Target, a fibronectin type-III domain-containing protein from Jejuia pallidilutea: MIFEWEASEIAESYTVFVTNLVDGTSIQQDSNEDKIGIVLDRATPYAWYVVSKRGTVTAESETWKFYNSGPGVETHAPFPATINAPAMAASVNSGNVTLRWTGSDVDNDIASYDVYLGTNNNPDIHAADVTASALNVSVTSGTIYYWKIVTKDAVGNTSMSGIFQFRVL

Starting antibody Fv, numbered sequentially along each chain: VH: EVQLVQSGAEVKKPGASVKVSCKASGYTFTDHTMSWVRQAPGQRLEWMGYIMILTGHTKYNEKFTGRVTITRDTSASTAYMELSSLRSEDTAVYYCARDGEDNGGSTIGIFAYWGQGTLVTVSS VL: DIQMTQSPSSLSASVGDRVTITCRASQDIYQVLNWYQQKPGKAPKLLLYYNDELASGVPSRFSGSGSGTDYTLTISSLQPEDFATYFCQQPYSTPLTFGGGTKVEIK

Folding the sequences together gives this model.
């Protein structure tokens, strides 16, 4: 979890306080920047505030609360998309192939998908903000393609499918 | 058995507002997104926006931003569309439409179920 | 925004005719296209989704084809109940957009 706050013009450093609201345990971490990364438990509500420091002078921020669904805030992140077709390591005919996947989310707030497709095992984005769960793409004979789906919900949470591959005959 | 039943026809003057309701039955209301689509006489269908029923998140066609508000009441299984600052060009039949299921997941934009439509007439 | 252009705007046909209606998208929509039928005074009815997938209860005389920007709805043997207006619609991205329609009339 990345915590960010508004920097103070006069502050030399900051201390971030994070409280687990289920069990009451607390974490404190120092930072010289206006942000810090802290590893938190999934599916757990937290409260946090920041103390800015200059010498012996300190100031506290307000307290913010959130639900670390990891991924997701107040809501659950979407589940990783299920890849329906082509199956992992499948062989397909040249010309066109239909990529098919299924998104699901406890909150039913999936807004769109980003489709990654390429010929290396770290594929680049092919189509962004697609509302459908299928896409027909052109493919070249004798080529191995790699692809994945990033599912995006309405509040900005994401999930990644695994990377799938198929071979074009 | 999915049914979407809309409120009755309305006659409005320019500058007024209208709020159309869409009562859903035959499915779990909060499991789906509801869209609003309008059709002026003899014209194409025009998507106005949607609401994700469980969370209340909306997305609007920018052509209507500032004039359209889509809401819902989950306890009444009812969605609403309110259009303000009405003009004669807003004379149309207004439909609610629910997404279809595709690949067993949530999918926006396959309009498998439609309300019966609500005629809104704007005349001076 | 993705513009959908249909042609023809209207056509006349007889029962038993093969009818084709075209739809052009302003960009590649990767076969992510639906077709609807609408009769006067009625809500649209979904016929096909994702270009060639038949919706539940729709007769097999309706079929979709095409790729890229150009798509076709075919009615293989027109029936009396098929006289209606037909619309394409892209569910590829928001804003969701519809074609202008093709009215199929009795000859």
């Amino acid at each position: 979890m990345i915590f960010e706050w508004e920097a103070s013009e006069i502050a030399e450093s900051y201390t971030v306080f994070v409280t687990n609201l289920v069990d009451g345990t607390s974490i404190q971490q120092d930072s010289n920047e206006d942000k810090i990364g802290i590893v938190l438990d999934r599916a757990t509500p937290y409260a946090w505030y920041v103390v800015s420091k200059r010498g012996t002078v300190t100031a506290e921020s307000e307290t913010w609360k959130f639900y670390n669904s990891g991924p997701g805030v107040e809501t659950h992140a979407p589940f990783p998309a299920t890849i329906n077709a082509p199956a992992m390591a499948a062989s397909v005919n040249s010309g066109n192939v239909t990529l098919r996947w299924t998104g699901s989310d406890v909150d039913n707030d999936i807004a769109s998908y980003d489709v990654y497709l390429g010929t290396n095992n770290n594929p680049d984005i092919h189509a962004a903000d697609v509302t459908a769960s299928a896409l027909n793409v052109s493919v070249t004979s004798g080529t191995i393609y790699y692809w994945k789906i990033v599912t995006k919900d309405a509040v900005g949470n994401t999930s990644m499918s695994g990377i799938f591959q198929f071979r074009v005959l | 058995e999915v049914q979407l039943v809309q409120s009755g026809a309305e006659v409005k003057k320019p500058g007024a507002s209208v709020k159309v309701s869409c009562k859903a039955s035959g499915y779990t209301f909060t499991d789906h997104t509801m869209s609003w689509v309008r059709q002026a006489p003899g014209q194409r269908l025009e998507w106005m926006g949607y609401i994700m029923i469980l969370t209340g998140h909306t997305k609007y066609n920018e052509k209507f931003t500032g004039r359209v508000t889509i809401t819902r009441d989950t306890s009444a299984s009812t969605a609403y569309m309110e259009l303000s600052s009405l003009r004669s060009e807003d004379t149309a039949v207004y439909y609610c439409a629910r997404d279809g299921e595709d690949n067993g997941g949530s999918t926006i934009g396959i309009f498998a179920y439609w309300g019966q439509g609500t005629l809104v007439t704007v005349s001076s | 925004d993705i513009q959908m252009t249909q042609s023809p705007s209207s056509l006349s046909a007889s029962v038993g005719d093969r009818v084709t209606i075209t739809c052009r998208a302003s960009q590649d929509i990767y076969q992510v296209l639906n077709w609807y039928q609408q009769k006067p005074g009625k809500a649209p009815k979904l016929l096909l989704y994702y270009n060639d997938e038949l919706a539940s209860g729709v007769p097999s005389r309706f079929s979709g084809s095409g790729s890229g920007t150009d798509y076709t709805l075919t009615i293989s043997s027109l029936q009396p109940e098929d006289f209606a207006t037909y619309f394409c619609q892209q569910p590829y991205s928001t804003p969701l957009t519809f074609g202008g329609g093709t009215k199929v009339e009795i000859k």

The site had two parts. The heavy chain met an acidic target loop around Asp107 to Asp109, with Ala111 and Ala154 nearby. The light chain lay along target Val130 to Asn136, which runs from one strand through a short loop into the next. All structures and outcomes here were computed rather than measured, with each swap judged from the modelled interface.

The first variant changed heavy-chain Leu54 to Ile, Asp102 to Arg and Ile108 to Leu. Leu54 had rested against target Asp107, Asp102 had hydrogen-bonded to target Ser133, and Ile108 had only grazed the surface. It came out behind the starting design in the prediction. Ile54 shifted to target Asn108, Arg102 made no bond to Ser133, and heavy-chain Thr30 lost its backbone bond to Asn108. Polar contacts may have been surrendered for little return.

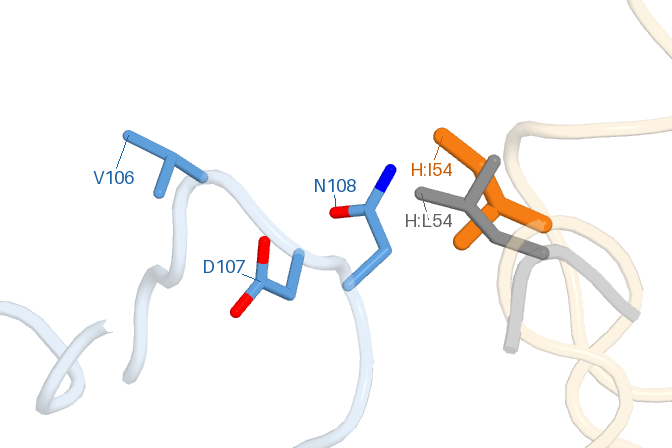
Heavy-chain Leu54 to Ile beside target Val106, Asp107 and Asn108, with the old side chain gray, the new one orange and target residues blue. These views use one predicted model apiece and draw its polar contacts as dashes; the text goes by what most predictions agree on, which may be fewer bonds.

Heavy-chain Leu54 to Pro and Gly104 to Asn were combined with light-chain Tyr30 to Pro and Ser93 to Tyr. Tyr30 had covered target Leu135 and Asn136, while Gly104 and Ser93 had made only faint contact. Predicted affinity fell. Pro30 kept the main-chain bond to target Asn136 and Tyr93 bonded to the target Ala128 backbone, but light-chain Tyr92 left target Leu135. The prolines may have constrained their loops unfavorably.

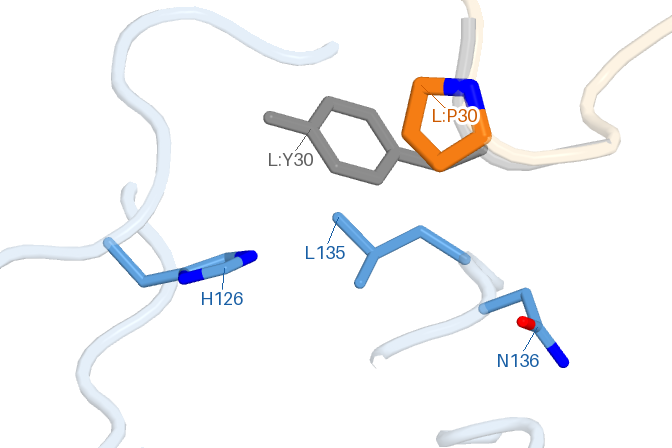
Light-chain Tyr30 to Pro near target His126, Leu135 and Asn136.

Another variant carried heavy-chain Met52 to His, His57 to Met and Ile108 to Tyr. Met52 had lain across target Asp109, Ala111 and Ala154, and His57 against target Ala154 and Val155. The predicted effect was strongly negative. The antibody could not be placed reliably, so no new contacts could be read. A polar histidine may have been a poor match for the alanine methyl groups.

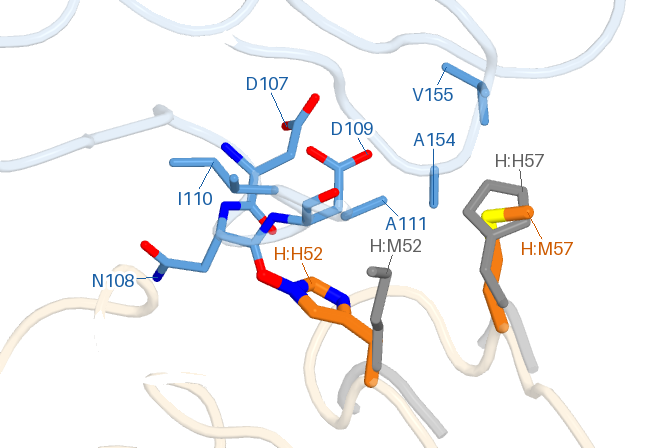
Heavy-chain Met52 to His and His57 to Met near target Asp109, Ala111, Ala154 and Val155.

Heavy-chain Leu54 to Tyr, beside target Asp107, came with light-chain Gln31 to Ser and Pro91 to Glu. Gln31 had hydrogen-bonded to target Asn136, and the Pro91 backbone to target Thr131. The set was computed to be unfavorable. Tyr54 found no new partner, Ser31 touched Asn136 without bonding, and light-chain Val32 lost target Leu135. Glu91 reached target Ala132, where burying a charge could have been costly.

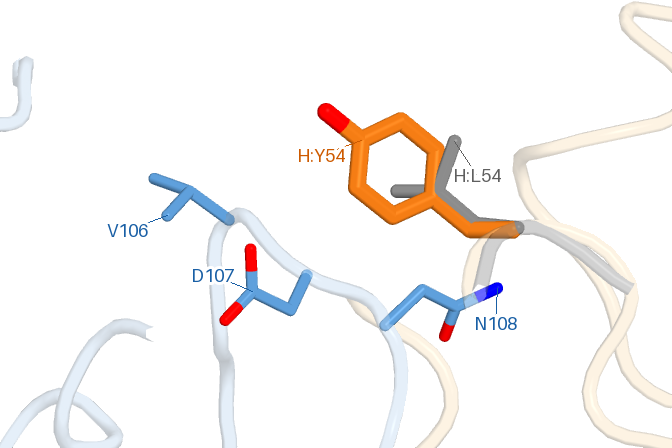
Heavy-chain Leu54 to Tyr beside target Val106, Asp107 and Asn108.

Light-chain Gln31 to Ser recurred with heavy-chain Met52 to Phe, Leu54 to Lys and Asp102 to Tyr, replacing residues that had touched target Asn136, the Ala111 patch, Asp107 and Ser133, respectively. This variant came out ahead in the prediction, and all four swaps entered the running best. Phe52 added target Ile110 to the methionine's contacts, Lys54 bonded to the target Val106 backbone, and heavy-chain Ile108 settled against Ala111. Tyr102 had no consistent partner. Broader packing and a positive charge beside the acidic loop were plausible contributors, though neither was isolated.

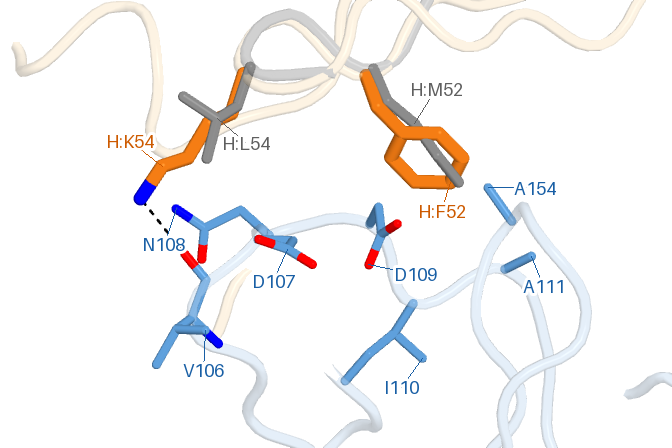
Heavy-chain Met52 to Phe and Leu54 to Lys against target Val106 to Ala111 and Ala154.

From that design, heavy-chain Asn103 to Tyr and Ile108 to Ser were tried with light-chain Tyr30 to His. The old residues had touched target Thr102, Ala111 and the Leu135–Asn136 pair, respectively. The swaps were predicted to impair binding. His30 gained a hydrogen bond to the Asn136 backbone, but Tyr103 and Ser108 merely brushed the target. Lost packing may have outweighed the added bonding.

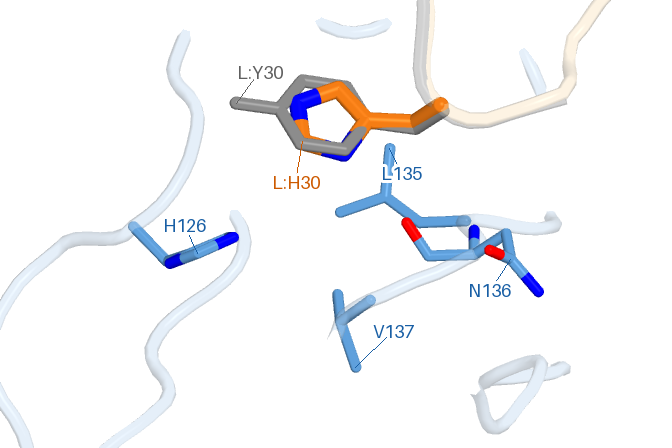
Light-chain Tyr30 to His near target His126, Leu135, Asn136 and Val137.

Heavy-chain Ile108 to Phe accompanied light-chain Tyr30 to Phe and Pro91 to Leu, at positions contacting target Ala111, the Leu135–Asn136 pair and Thr131. Predicted affinity fell sharply. Phe108 moved from Ala111 to Thr131, Phe30 kept its main-chain bond but no longer lay against Asn136, and Leu91 reached target Ala132. Heavy-chain Asn103 even gained hydrogen bonds, so the contacts did not explain so large a drop.

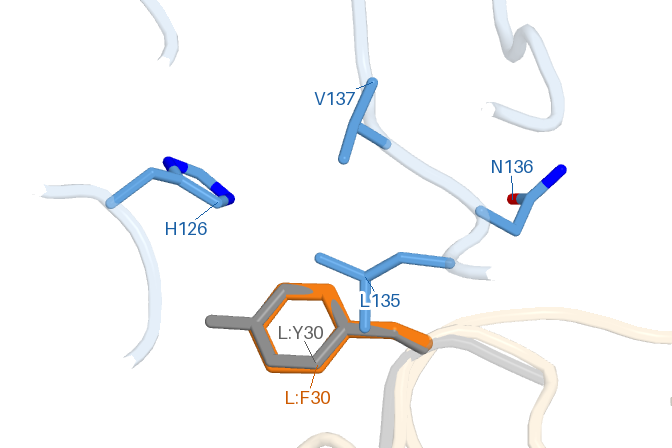
Light-chain Tyr30 to Phe near target His126, Leu135, Asn136 and Val137.

The next variant combined heavy-chain Tyr50 to Lys and Ile108 to Tyr with light-chain Tyr92 to Leu and Ser93 to Asn. Tyr50 and Ser93 had been peripheral, Ile108 had met target Ala111, and Tyr92 had covered target Val130 and Leu135. The predicted effect was about neutral, and the running best stood. Tyr108 bonded to target Ile110 and Thr131, and Asn93 to the target backbone at Ala128 and Asp129. Leu92 gave up Leu135 but kept its backbone bonds to Thr131. Gains and losses may have cancelled.

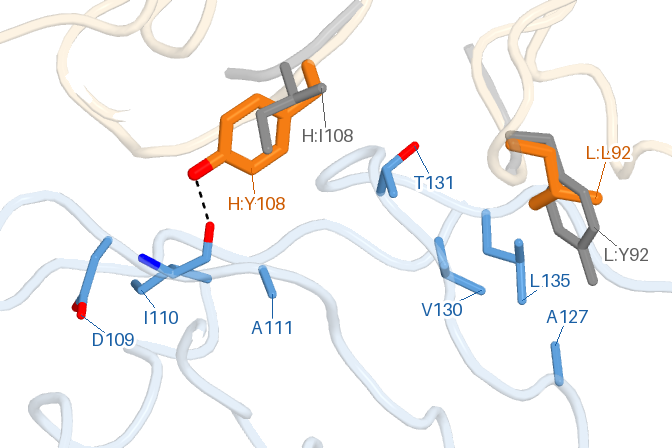
Light-chain Tyr92 to Leu and heavy-chain Ile108 to Tyr near target Ile110, Ala111, Val130, Thr131 and Leu135.

Heavy-chain Tyr50 to Asn, at the edge of target Ala111, was joined by light-chain Tyr30 to Arg and Pro91 to Ser, both at backbone-bonded positions. The variant came out far behind in the prediction. Arg30 reached target His126, Ser91 still bonded to target Thr131, and Asn50 made no lasting contact. With so little lost at the interface, the cause may have lain in the antibody's own loop shapes.

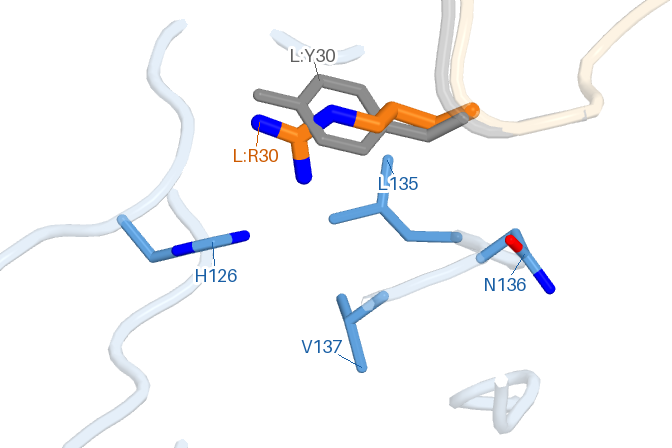
Light-chain Tyr30 to Arg near target His126, Leu135, Asn136 and Val137.

Heavy-chain Thr30 to Tyr, Thr107 to Ser and Ile108 to Thr came with light-chain Ser93 to Asp. The Thr30 backbone had bonded to target Asn108 and Ile108 had met target Ala111, while the other two had made only glancing contact. The combination was computed to be highly unfavorable. Ser107 touched target Ala132, but both of those earlier contacts disappeared. Asp93 also brought a negative charge near target Asp129, a likely source of repulsion.

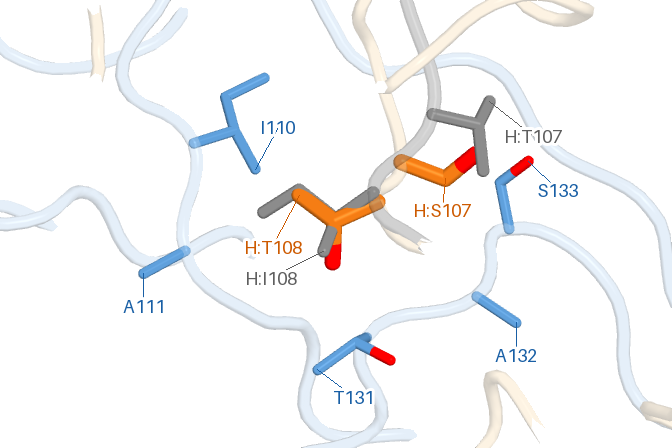
Heavy-chain Thr107 to Ser and Ile108 to Thr near target Ile110, Ala111 and Thr131 to Ser133.

Heavy-chain Phe52 to Ala was tested with light-chain Ser31 to Gln, Val32 to Pro and Pro91 to Asp. Phe52 had spanned target Asp109 to Ala111 and Ala154, and the light-chain residues had lined the target stretch from Thr131 to Asn136. Predicted affinity dropped steeply. Ala52 retained only Asp109. Although Asp91 added hydrogen bonds, light-chain Tyr50 slipped off target Ala132 and Ser133, and light-chain Glu53 lost its salt bridge to target Arg100. Both parts of the site appeared to have suffered.

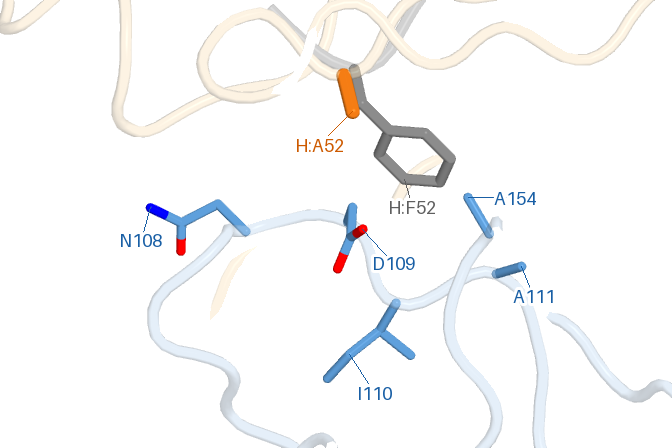
Heavy-chain Phe52 to Ala near target Asp109, Ile110, Ala111 and Ala154.

Heavy-chain Tyr50 to Gly, His57 to Phe and Ile108 to Tyr were combined with light-chain Tyr50 to Arg. The heavy-chain residues had bordered target Ala111, Ala154 and Val155. The light-chain tyrosine had covered target Ala132 and Ala134 and bonded to the Ser133 backbone. The swaps were predicted to impair binding severely, and no trustworthy arrangement of the complex emerged. Trading that ring for a positive charge near target Arg100 was one possible cause.

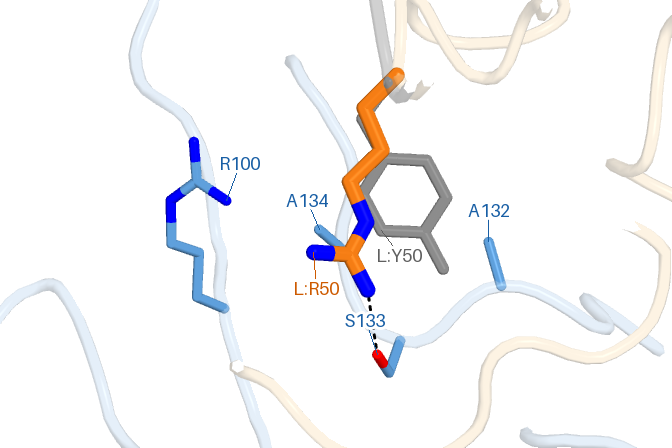
Light-chain Tyr50 to Arg near target Arg100, Ala132, Ser133 and Ala134.

A further variant made heavy-chain His57 to Ser and Thr107 to Val, with light-chain Ser93 to Arg. Only His57 had made firm contact, with target Ala154 and Val155. The predicted effect was positive, and all three swaps were carried forward. Ser57 largely withdrew, Val107 stayed marginal, and Arg93 bonded to the target Ala128 backbone. Tyr and Asn had formed that bond in variants that did not gain, so arginine's charge near target Asp129 may have mattered more.

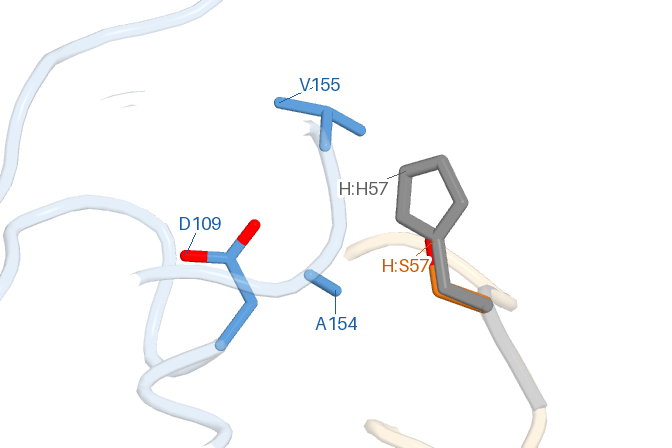
Heavy-chain His57 to Ser near target Asp109, Ala154 and Val155.

On this background, heavy-chain Asn103 to Asp and Ile110 to Leu were paired with light-chain Pro91 to Phe and Tyr92 to Leu. Asn103 had touched target Asn84 and Thr102, Ile110 had no regular partner, and the light-chain pair had bonded to target Thr131, with Tyr92 also covering Val130 and Leu135. Predicted affinity rose, making this the running best. Asp103 formed a salt bridge with target Arg100 as heavy-chain Tyr102 lost its bond to that residue. Phe91 lay against target Ala132, Leu92 released Leu135, and light-chain Tyr30 reached target Val137. The new charge pair was a plausible contributor, alongside the repacking.

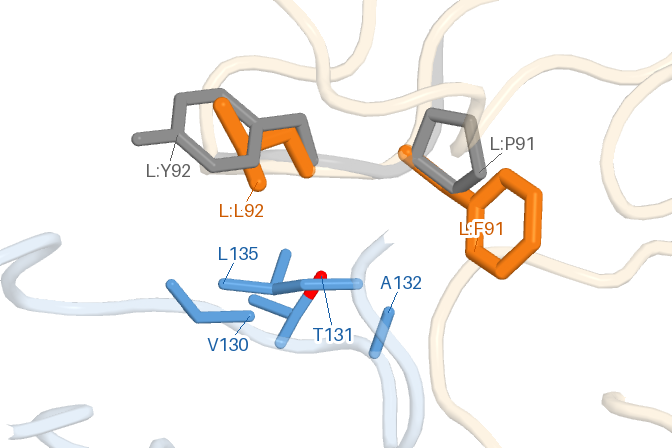
Light-chain Tyr92 to Leu and Pro91 to Phe near target Val130, Thr131, Ala132 and Leu135, with the old binder laid onto the new pose.

Heavy-chain Asp31 to Tyr then accompanied light-chain Tyr50 to Thr, Phe91 to Leu and Leu92 to Tyr. Asp31 had hydrogen-bonded to target Asn108, Tyr50 had covered target Ala132 to Ala134, and the other two had met target Val130 to Ala132. The variant was computed to be markedly unfavorable. Leu91 kept similar contacts and Tyr92 broadened its own, but Tyr31 lost the bond and Thr50 disengaged. Those losses probably dominated.

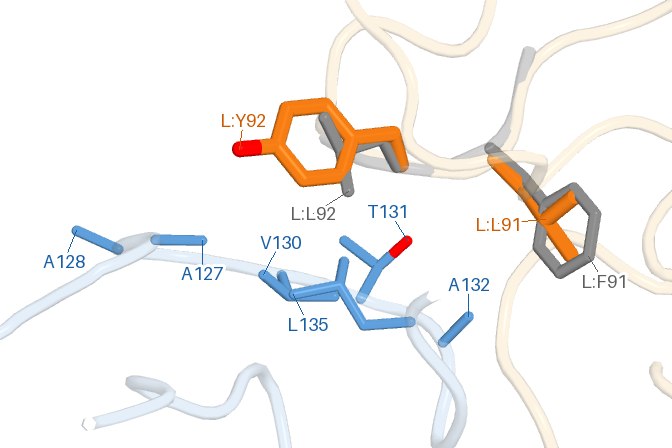
Light-chain Leu92 to Tyr and Phe91 to Leu near target Ala127, Val130, Thr131, Ala132 and Leu135.

Heavy-chain Phe52 to Met, Tyr102 to Gly and Asp103 to Asn came with light-chain Ser31 to Thr. Phe52 had covered the target Ala111 patch, Tyr102 had been marginal, Asp103 had paired with target Arg100, and Ser31 had touched target Asn136. This came out behind in the prediction. Met52 lost target Ile110, Asn103 kept only a hydrogen bond to Arg100, and Thr31 behaved like serine. The result was consistent with useful roles for the ring and the salt bridge, without separating them.

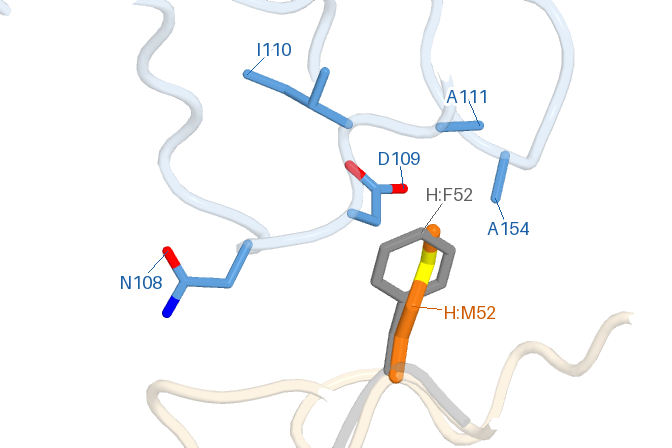
Heavy-chain Phe52 to Met near target Asp109, Ile110, Ala111 and Ala154.

The best design overall was the variant that introduced heavy-chain Asp103, and it came out far ahead of the start in the prediction. It carried heavy-chain Phe52, Lys54, Ser57, Tyr102, Asp103, Val107 and Leu110, and light-chain Ser31, Phe91, Leu92 and Arg93.

Its sequence: VH: EVQLVQSGAEVKKPGASVKVSCKASGYTFTDHTMSWVRQAPGQRLEWMGYIFIKTGSTKYNEKFTGRVTITRDTSASTAYMELSSLRSEDTAVYYCARDGEYDGGSVIGLFAYWGQGTLVTVSS VL: DIQMTQSPSSLSASVGDRVTITCRASQDIYSVLNWYQQKPGKAPKLLLYYNDELASGVPSRFSGSGSGTDYTLTISSLQPEDFATYFCQQFLRTPLTFGGGTKVEIK

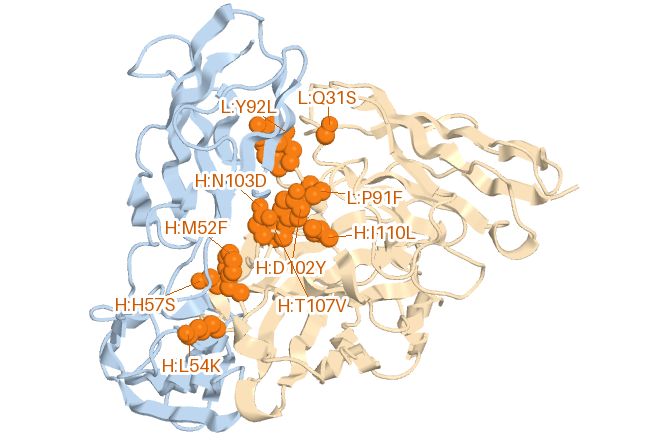
The final complex, with the target pale blue, the binder pale orange and side chains that differ from the start as orange spheres.

Because swaps always came in groups, the preferences for this target remained inferences. The predictions favored complementary charges: heavy-chain Lys54 by target Asp107, heavy-chain Asp103 against target Arg100, and light-chain Arg93 by target Asp129. They favored rings over small nonpolar surfaces, with heavy-chain Phe52 across target Ile110, Ala111 and Ala154, and light-chain Tyr50 and Phe91 at target Ala132. Heavy-chain Thr30 and Asp31 held target Asn108, while light-chain positions 30, 91 and 92 made backbone bonds to target Asn136 and Thr131. Those light-chain bonds alone were not enough, since they persisted in many variants that fell behind.

The predictions also favored keeping light-chain Tyr30 and heavy-chain Ile108, as no variant replacing either came out ahead, and they tolerated small serines at heavy-chain 57 and light-chain 31. They argued against a small or polar residue at heavy-chain 52, loss of the ring at light-chain 50, and acidic side chains at light-chain 91 or 93.